# Reshaping an antibody interface against the HigB toxin

The starting design was an antibody Fv placed across two helical stretches of the bacterial toxin HigB and their neighboring loops.

Target: MCPGLSCRLIIDTCKYTQYTKTVIKTFRHKGLEDFFKQGSKAGIQPPHAGRLRLQLAKLDASKNHQDMNLPGWKLHPLAGNLKDHWAVWVNGNWRLIFTFDNGDAILVDYQDYH

Starting design: VH: EVQLQQSGPELVKPGASVKISCKASGYDFTDYAINWMKQSPEKSLEWIGEIGTLKGETTDNQKFKAKATLTVDKSSSTAYMQLKSLTSEDSAVYYCARHPMKYWGQGTSVTVSS VL: DIVLTQSPASLAVSLGQRATISCRASESVTYDDDSYLQWYQQKPGQPPKVLIYAASLLQSGVPARFSGSGSGTDFSLNIHPVEEDDIAMYFCQQDYNDVPTFGGGTKLEIK

Modelled complex:
Amino acid sequence: MCPGLSCRLIIDTCKYTQYTKTVIKTFRHKGLEDFFKQGSKAGIQPPHAGRLRLQLAKLDASKNHQDMNLPGWKLHPLAGNLKDHWAVWVNGNWRLIFTFDNGDAILVDYQDYH
Amino acid sequence: EVQLQQSGPELVKPGASVKISCKASGYDFTDYAINWMKQSPEKSLEWIGEIGTLKGETTDNQKFKAKATLTVDKSSSTAYMQLKSLTSEDSAVYYCARHPMKYWGQGTSVTVSS
Amino acid sequence: DIVLTQSPASLAVSLGQRATISCRASESVTYDDDSYLQWYQQKPGQPPKVLIYAASLLQSGVPARFSGSGSGTDFSLNIHPVEEDDIAMYFCQQDYNDVPTFGGGTKLEIK
């Protein structure tokens, strides 16, 4: 059955709406996930809430790391076992870390960079 | 498809109470908090509060704390807002929205008249 | 609470022309280069729909003829070229602090 559309043609065709489109698919950091979804500050540094909200909103709308290249965010690549991951500055030494899989942000994390 | 379906219009007398429902579908209800807004003809939009859908915790606008009570029923994927001691100033359209206010319900009109 | 004052209250623009809507905040909603200011569109009989977040970032699926600018206390929404589908109310909204507030709205009409 074709979700979201009726199909009727001489040749049966179906169009799917983008019901499954999500941009952030997975988190490594539970407190950050709760903040993104429920607004809970319990698992994050409360002074970071404003910037994290904007960064997560932008990440959710992003298809690749270049979409996170905004003034003051200091987008940069990571190395070693985080090769192909990117980070933006949150505050102080704290970073929002992410990578992309087929246009979706995954493994989103929030760590004291040191 | 994410949908928030609100209960139908209410015509009520001053002093009464009304309970507006907001039924969620197309996602896991307990994953995202629900916000409530008031839109009156004389004022634009006002934020009433937010309720976490997993634990039922609320963050309320102090202006509405005595007027509105927010609850959730996880088993029916439904958020509720009860408005009490209604006056003509409470006549408005009320909206629920999924955190972070990207998906909105269709609105519920409340008319308070004698 | 941070008060958002929109101007004008009503605006009539010819098809294909530019519409500009202003939003002034009673205190800065910008910190460390981040602006906590959104723009919403509300068509008659419909709930609000976000167009712009963080002052200038276009929401996914919103046409590029919508743009936002500004910082601190002064912000603008720009629509160019204006199309018939743009007849709506437009609101700014801040979430700089824990109490989101909305502007009074601007009605866009086609003349």
């Amino acid at each position: 059955m074709c979700p979201g559309l009726s199909c009727r043609l001489i040749i049966d065709t179906c169009k799917y709406t983008q019901y499954t489109k999500t941009v952030i698919k997975t988190f490594r950091h539970k407190g950050l996930e709760d903040f993104f979804k429920q607004g809970s500050k319990a698992g994050i540094q409360p002074p970071h809430a404003g910037r994290l909200r904007l960064q997560l909103a932008k990440l959710d709308a992003s298809k690749n790391h270049q979409d996170m290249n905004l003034p003051g965010w200091k987008l940069h690549p990571l190395a070693g076992n985080l090769k192909d991951h990117w980070a933006v500055w949150v505050n102080g030494n704290w970073r929002l870390i992410f990578t992309f899989d087929n246009g979706d942000a995954i493994l989103v994390d929030y760590q004291d960079y040191h | 498809e994410v949908q928030l379906q609100q209960s139908g219009p209410e015509l009520v007398k001053p002093g009464a109470s009304v309970k507006i429902s907001c039924k969620a579908s197309g996602y896991d209800f307990t994953d995202y908090a629900i916000n409530w807004m008031k839109q009156s003809p004389e004022k634009s939009l006002e934020w009433i509060g937010e309720i976490g859908t997993l634990k039922g915790e609320t963050t309320d606008n102090q202006k509405f704390k005595a007027k509105a009570t927010l609850t959730v029923d996880k088993s029916s994927s439904t958020a509720y807002m009860q408005l009490k001691s209604l006056t003509s100033e409470d006549s408005a359209v009320y909206y629920c929205a999924r955190h972070p206010m990207k998906y909105w319900g269709q609105g519920t009109s409340v008319t308070v008249s004698s | 609470d941070i008060v958002l004052t929109q101007s004008p209250a009503s605006l009539a623009v010819s098809l294909g022309q530019r519409a500009t809507i202003s939003c002034r905040a009673s205190e800065s909603v910008t910190y460390d280069d981040d602006s906590y200011l959104q723009w919403y569109q509300q068509k008659p009989g419909q709930p609000p729909k976000v167009l712009i977040y963080a002052a200038s970032l276009l929401q996914s699926g919103v046409p590029a003829r919508f743009s936002g600018s500004g910082s601190g206390t002064d912000f603008s929404l720009n629509i160019h070229p204006v199309e018939e589908d743009d007849i709506a109310m437009y609101f700014c909204q801040q979430d700089y602090n824990d109490v989101p507030t909305f502007g009074g709205g601007t009605k866009l009409e086609i003349k």

The heavy chain gathered around target Lys37 and Gln38, largely through hydrogen bonds. The light chain packed against target Leu54 and paired aspartates with target Lys41, Arg51 and Arg53. Antibody numbering here is sequential along each chain.

All structures and outcomes came from computational prediction, and none was confirmed by experiment. Each design was built on, and compared with, the best one so far, called the parent sequence.

## 1. Heavy-chain Ala33Asp and light-chain Asp95Tyr

Heavy-chain Ala33 shared a backbone hydrogen bond with target Lys37 and lay against Gln38; light-chain Asp95 formed a salt bridge with target Arg53. Once both substitutions were introduced, the predicted interaction weakened sharply. No reliable pose emerged. Crowding a charge into the alanine's place or losing the salt bridge could have been responsible.

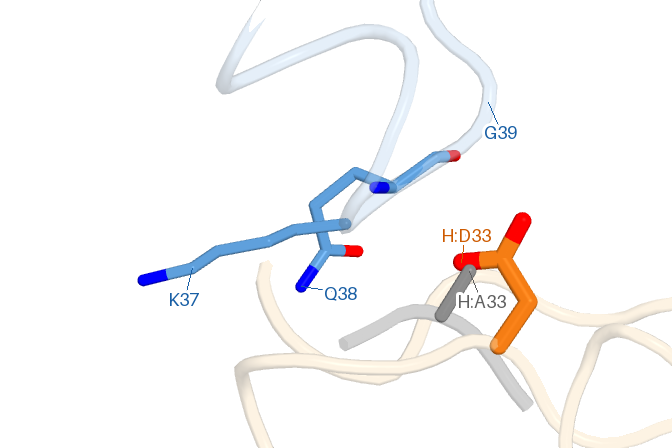
Heavy-chain Ala33Asp near target Lys37, Gln38 and Gly39, with the old side chain gray, the new one orange and target residues blue. In every panel, a dashed line is a polar contact in that particular model; only those that persist from model to model count as bonds in the text.

## 2. Heavy-chain Asp31Gly and Tyr32Leu

In CDR-H1, Asp31 paired with target Lys37 and hydrogen-bonded to Gln38, while Tyr32 rested on Lys37. The variant's predicted affinity was far lower than that of the parent sequence. It could not be placed confidently, perhaps because a charge partner and an aromatic surface for the lysine disappeared together.

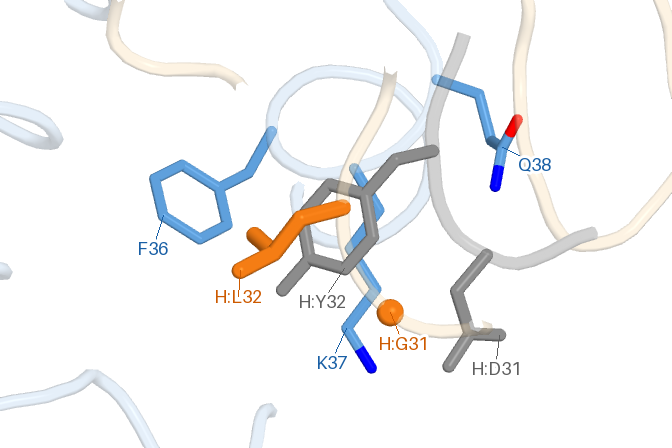
Heavy-chain Tyr32Leu and Asp31Gly beside target Phe36, Lys37 and Gln38.

## 3. Light-chain Tyr36Gln

This CDR-L1 tyrosine covered target Gly50 and Leu54 and hydrogen-bonded to the Arg51 backbone. The substitution left a much weaker predicted binder, with no dependable pose. Polar glutamine was probably a poor cover for this nonpolar patch of helix.

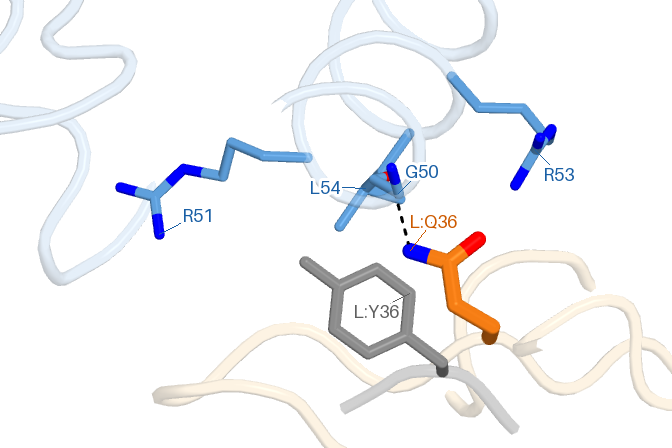
Light-chain Tyr36Gln near target Gly50, Arg51, Arg53 and Leu54.

## 4. Heavy-chain Tyr32Trp and light-chain Tyr36Leu

These tyrosines lay against target Lys37 and the Gly50/Leu54 patch, respectively. Together the substitutions strongly favored modelled binding, and this became the parent sequence.

The tryptophan reached target Phe36 as well as Lys37. The leucine kept the packing but gave up the hydrogen bond, suggesting that nonpolar contact mattered more there. Neither substitution was tested alone, so the credit could not be divided.

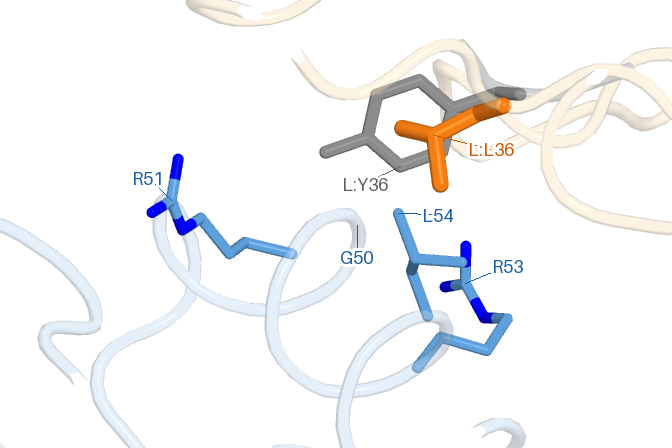
Light-chain Tyr36Leu near target Gly50, Arg51, Arg53 and Leu54.

## 5. Light-chain Tyr31Gly and Asp98Pro

Light-chain Tyr31 hydrogen-bonded to target Asn91, and light-chain Asp98 formed a salt bridge with target Lys41. With both replaced, the computed interaction weakened greatly. Neither new residue held a steady contact, and the pose shifted. Two polar anchors were gone, and glycine and proline may also have altered the loops.

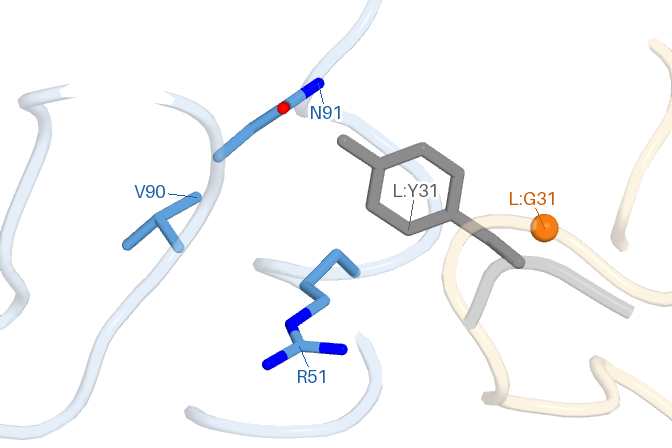
Light-chain Tyr31Gly near target Arg51, Val90 and Asn91.

## 6. Light-chain Asp33Lys

This CDR-L1 aspartate only grazed target Pro71 and Gly72. The variant's predicted affinity was higher, and it became the parent sequence. The lysine settled against Pro71, while light-chain Tyr53 lost contact with target Ala57 and Lys58. The lysine's long aliphatic stem plausibly suited the proline ring better than a short carboxylate had.

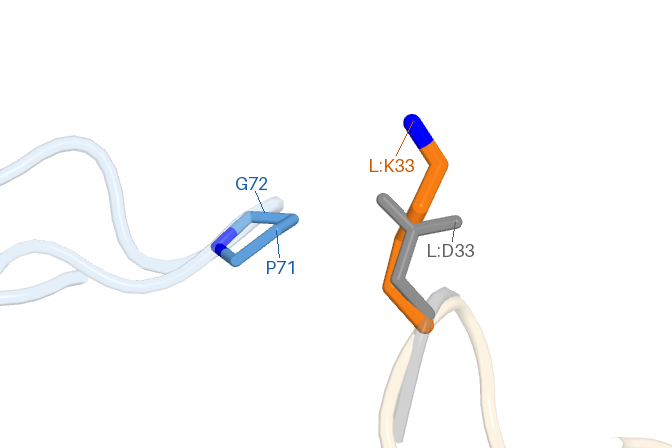
Light-chain Asp33Lys beside target Pro71 and Gly72.

## 7. Heavy-chain Ala33Tyr and light-chain Asp98Ser

The alanine sat close against target Lys37 and Gln38, and the aspartate paired with target Lys41. The substitutions made a far weaker predicted binder, without a credible pose. The ring may have been too bulky, although losing the salt bridge was another possible cause.

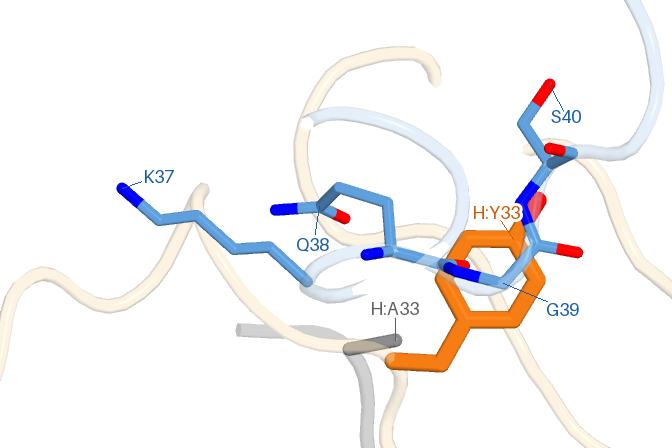
Heavy-chain Ala33Tyr laid onto the parent sequence's pose, with target Lys37, Gln38, Gly39 and Ser40.

## 8. Heavy-chain Pro100Phe

This CDR-H3 proline had no lasting contact with the target. Replacing it had an essentially neutral influence on predicted binding, and the parent sequence stayed. The phenylalanine did meet target Phe36 and Arg53, but the added contact brought no evident benefit.

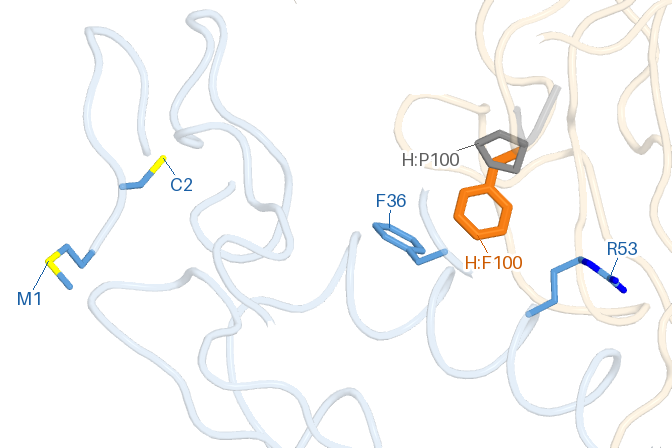
Heavy-chain Pro100Phe with target Met1, Cys2, Phe36 and Arg53.

## 9. Heavy-chain Gly52Thr and light-chain Asp95Arg

The CDR-H2 glycine brushed target Gln38, and the CDR-L3 aspartate held target Arg53 by a salt bridge and a backbone hydrogen bond. Once both were changed, the modelled interaction weakened. The threonine packed against Gln38. The new arginine kept the hydrogen bond but put positive charge beside Arg53, a likely penalty, though not one tested alone.

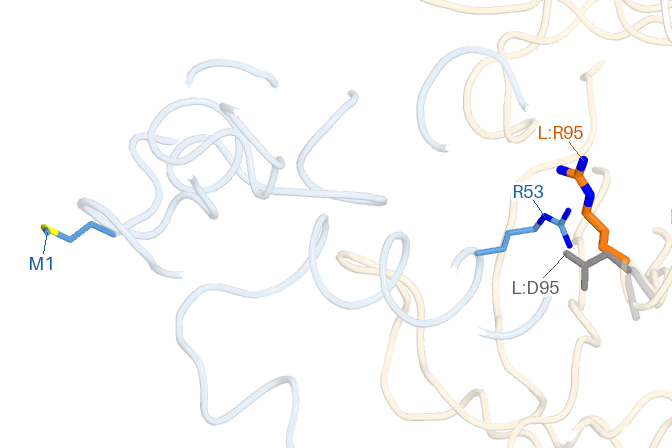
Light-chain Asp95Arg with target Met1 and Arg53.

## 10. Light-chain Gln59Trp

This CDR-L2 glutamine made no consistent target contact. The variant's expected affinity was about the same, and it was not carried forward. Tryptophan found no steady partner either, so its extra surface apparently went unused.

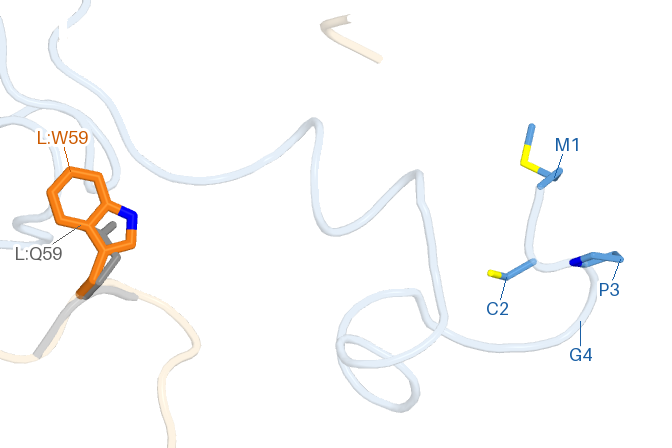
Light-chain Gln59Trp with target Met1, Cys2, Pro3 and Gly4.

## 11. Light-chain Asp95Asn

Here the aspartate paired with target Arg53 was changed on its own. The substitution left a weaker predicted binder. Asparagine scarcely reached Arg53, and renewed packing of light-chain Tyr53 on target Ala57 and Lys58 did not compensate. Since the two side chains are similar in size, the result pointed to the negative charge.

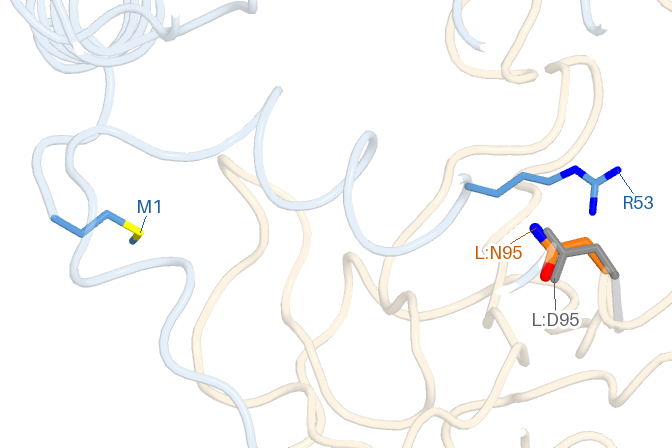
Light-chain Asp95Asn with target Met1 and Arg53.

## 12. Heavy-chain His99Arg and Pro100Phe

The histidine hydrogen-bonded to the target Phe36 backbone and lay against Lys37; the proline had no steady contact. This pair in CDR-H3 favored predicted binding and became the parent sequence.

The arginine hydrogen-bonded to the backbones of target Phe35 and Phe36 and touched Gly39, despite the like charge of Arg53 nearby. The phenylalanine packed against target Phe36, Arg53 and Ala57. Because Pro100Phe alone had been neutral, the gain seemed to need the arginine, by itself or in partnership. Its guanidinium group may have suited the backbone carbonyls near the helix end.

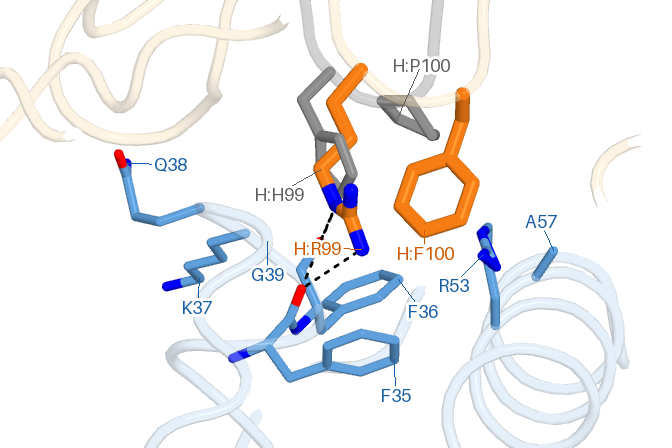
Heavy-chain His99Arg and Pro100Phe among target Phe35 to Gly39, Arg53 and Ala57.

## 13. Heavy-chain Ala33Arg and Phe100Leu

The alanine adjoined target Lys37 and Gln38, while the phenylalanine spanned target Phe36, Arg53 and Ala57. With both substitutions, the computed interaction weakened markedly. The arginine kept the alanine's contacts, but the leucine missed Ala57, the pose shifted, and heavy-chain Thr53 and Leu54 lost their hydrogen bonds to target Gln38. The arginine's bulk may have displaced the heavy chain, though the leucine could have contributed.

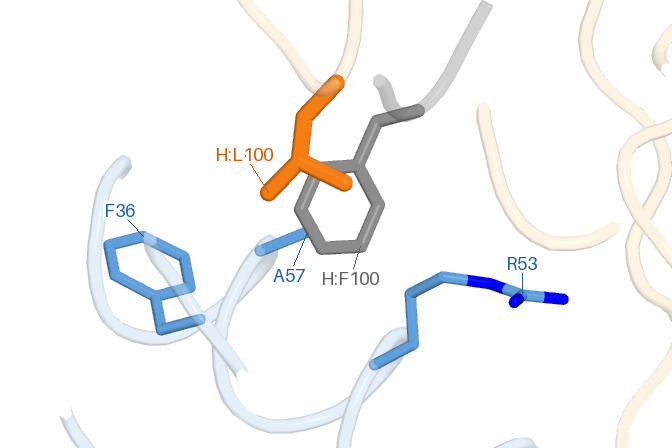
Heavy-chain Phe100Leu with target Phe36, Arg53 and Ala57.

## 14. Heavy-chain Asp31Gly and light-chain Asp32Ser

By now heavy-chain Asp31 only skimmed target Lys37 and Gln38, whereas light-chain Asp32 formed a salt bridge with target Arg51. The variant's predicted affinity was lower than that of the parent sequence. The glycine stayed marginal and the serine hardly touched Arg51, making the lost salt bridge the likelier cause.

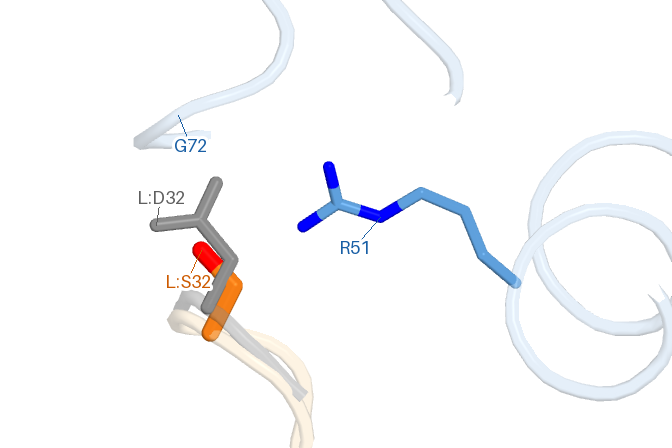
Light-chain Asp32Ser near target Arg51 and Gly72.

## 15. Heavy-chain Gly52Ile and light-chain Asp95Glu

The glycine lay at the edge of target Gln38, and the aspartate paired with target Arg53. The substitutions produced a weaker binder in the prediction. Glutamate preserved the salt bridge and isoleucine packed against Gln38, which exchanged a hydrogen bond with heavy-chain Leu54 for one with heavy-chain Ala33. These contacts did not clearly explain the decline.

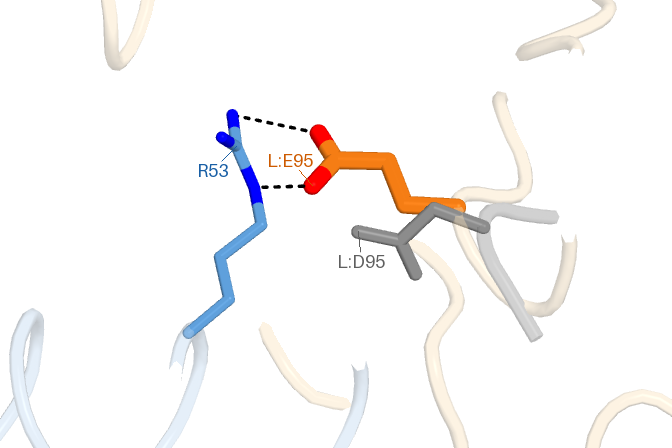
Light-chain Asp95Glu beside target Arg53.

## 16. Heavy-chain Phe100Gly and light-chain Asp95Ser

Both original residues touched target Arg53, the phenylalanine also reaching Phe36 and Ala57. The pair disfavored modelled binding. Glycine lost the packing, and serine offered only a backbone hydrogen bond to Arg53. The missing charge was a plausible cause, as with Asp95Asn, and the missing ring may have added to it.

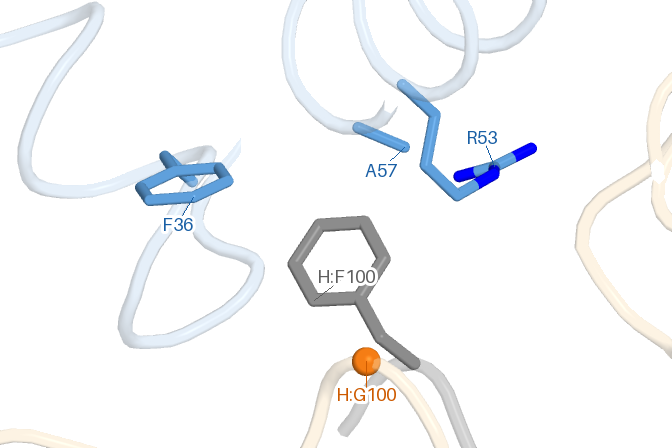
Heavy-chain Phe100Gly with target Phe36, Arg53 and Ala57.

## 17. Heavy-chain Leu54Ile

This CDR-H2 leucine made a backbone hydrogen bond to target Gln38. Once isoleucine was introduced, the predicted interaction persisted almost unaltered, and the parent sequence stayed. Packing against Gln38 replaced the hydrogen bond, apparently an even trade.

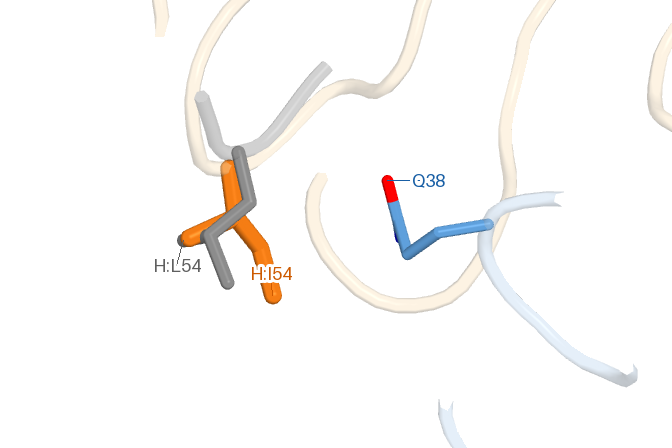
Heavy-chain Leu54Ile beside target Gln38.

## What the predictions favor against HigB

Design 12 was the best overall, with a confidently modelled interface and far better predicted binding than the start. It carried heavy-chain Tyr32Trp, His99Arg and Pro100Phe, and light-chain Asp33Lys and Tyr36Leu.

Final design: VH: EVQLQQSGPELVKPGASVKISCKASGYDFTDWAINWMKQSPEKSLEWIGEIGTLKGETTDNQKFKAKATLTVDKSSSTAYMQLKSLTSEDSAVYYCARRFMKYWGQGTSVTVSS VL: DIVLTQSPASLAVSLGQRATISCRASESVTYDKDSLLQWYQQKPGQPPKVLIYAASLLQSGVPARFSGSGSGTDFSLNIHPVEEDDIAMYFCQQDYNDVPTFGGGTKLEIK

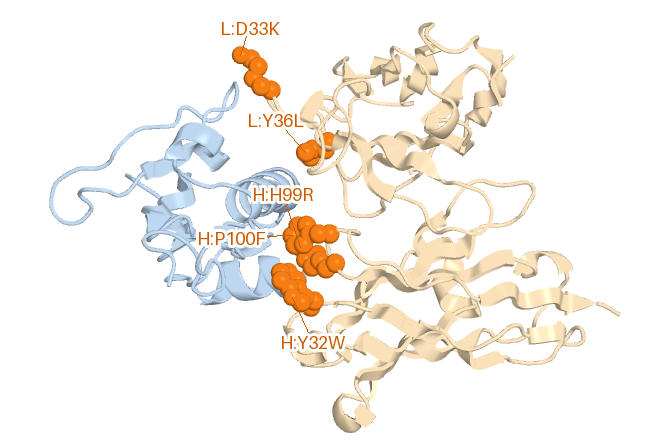
The whole final complex, with the target pale blue, the binder pale orange and the side chains that differ from the start as orange spheres.

On the heavy chain, the predictions favored a large aromatic at position 32 against target Phe36 and Lys37, and arginine at 99 bonding to the target backbone, accompanied by phenylalanine at 100. Small residues at heavy-chain 33 and 52, beside target Gln38, looked safest, although larger ones were only tried alongside other substitutions.

On the light chain, they favored a nonpolar side chain at 36 over target Gly50 and Leu54, lysine at 33 against target Pro71, and aspartate at 95 facing target Arg53. Paired substitutions also supported keeping light-chain Asp32, Asp98 and Tyr31 opposite target Arg51, Lys41 and Asn91, respectively. Light-chain Asp34, another partner of target Arg51, went untested.

The changes to avoid were removing carboxylates from those salt bridges, putting a polar amide over target Leu54, and crowding the heavy chain around target Gln38. Adding bulk where the target offered no steady partner brought no predicted gain.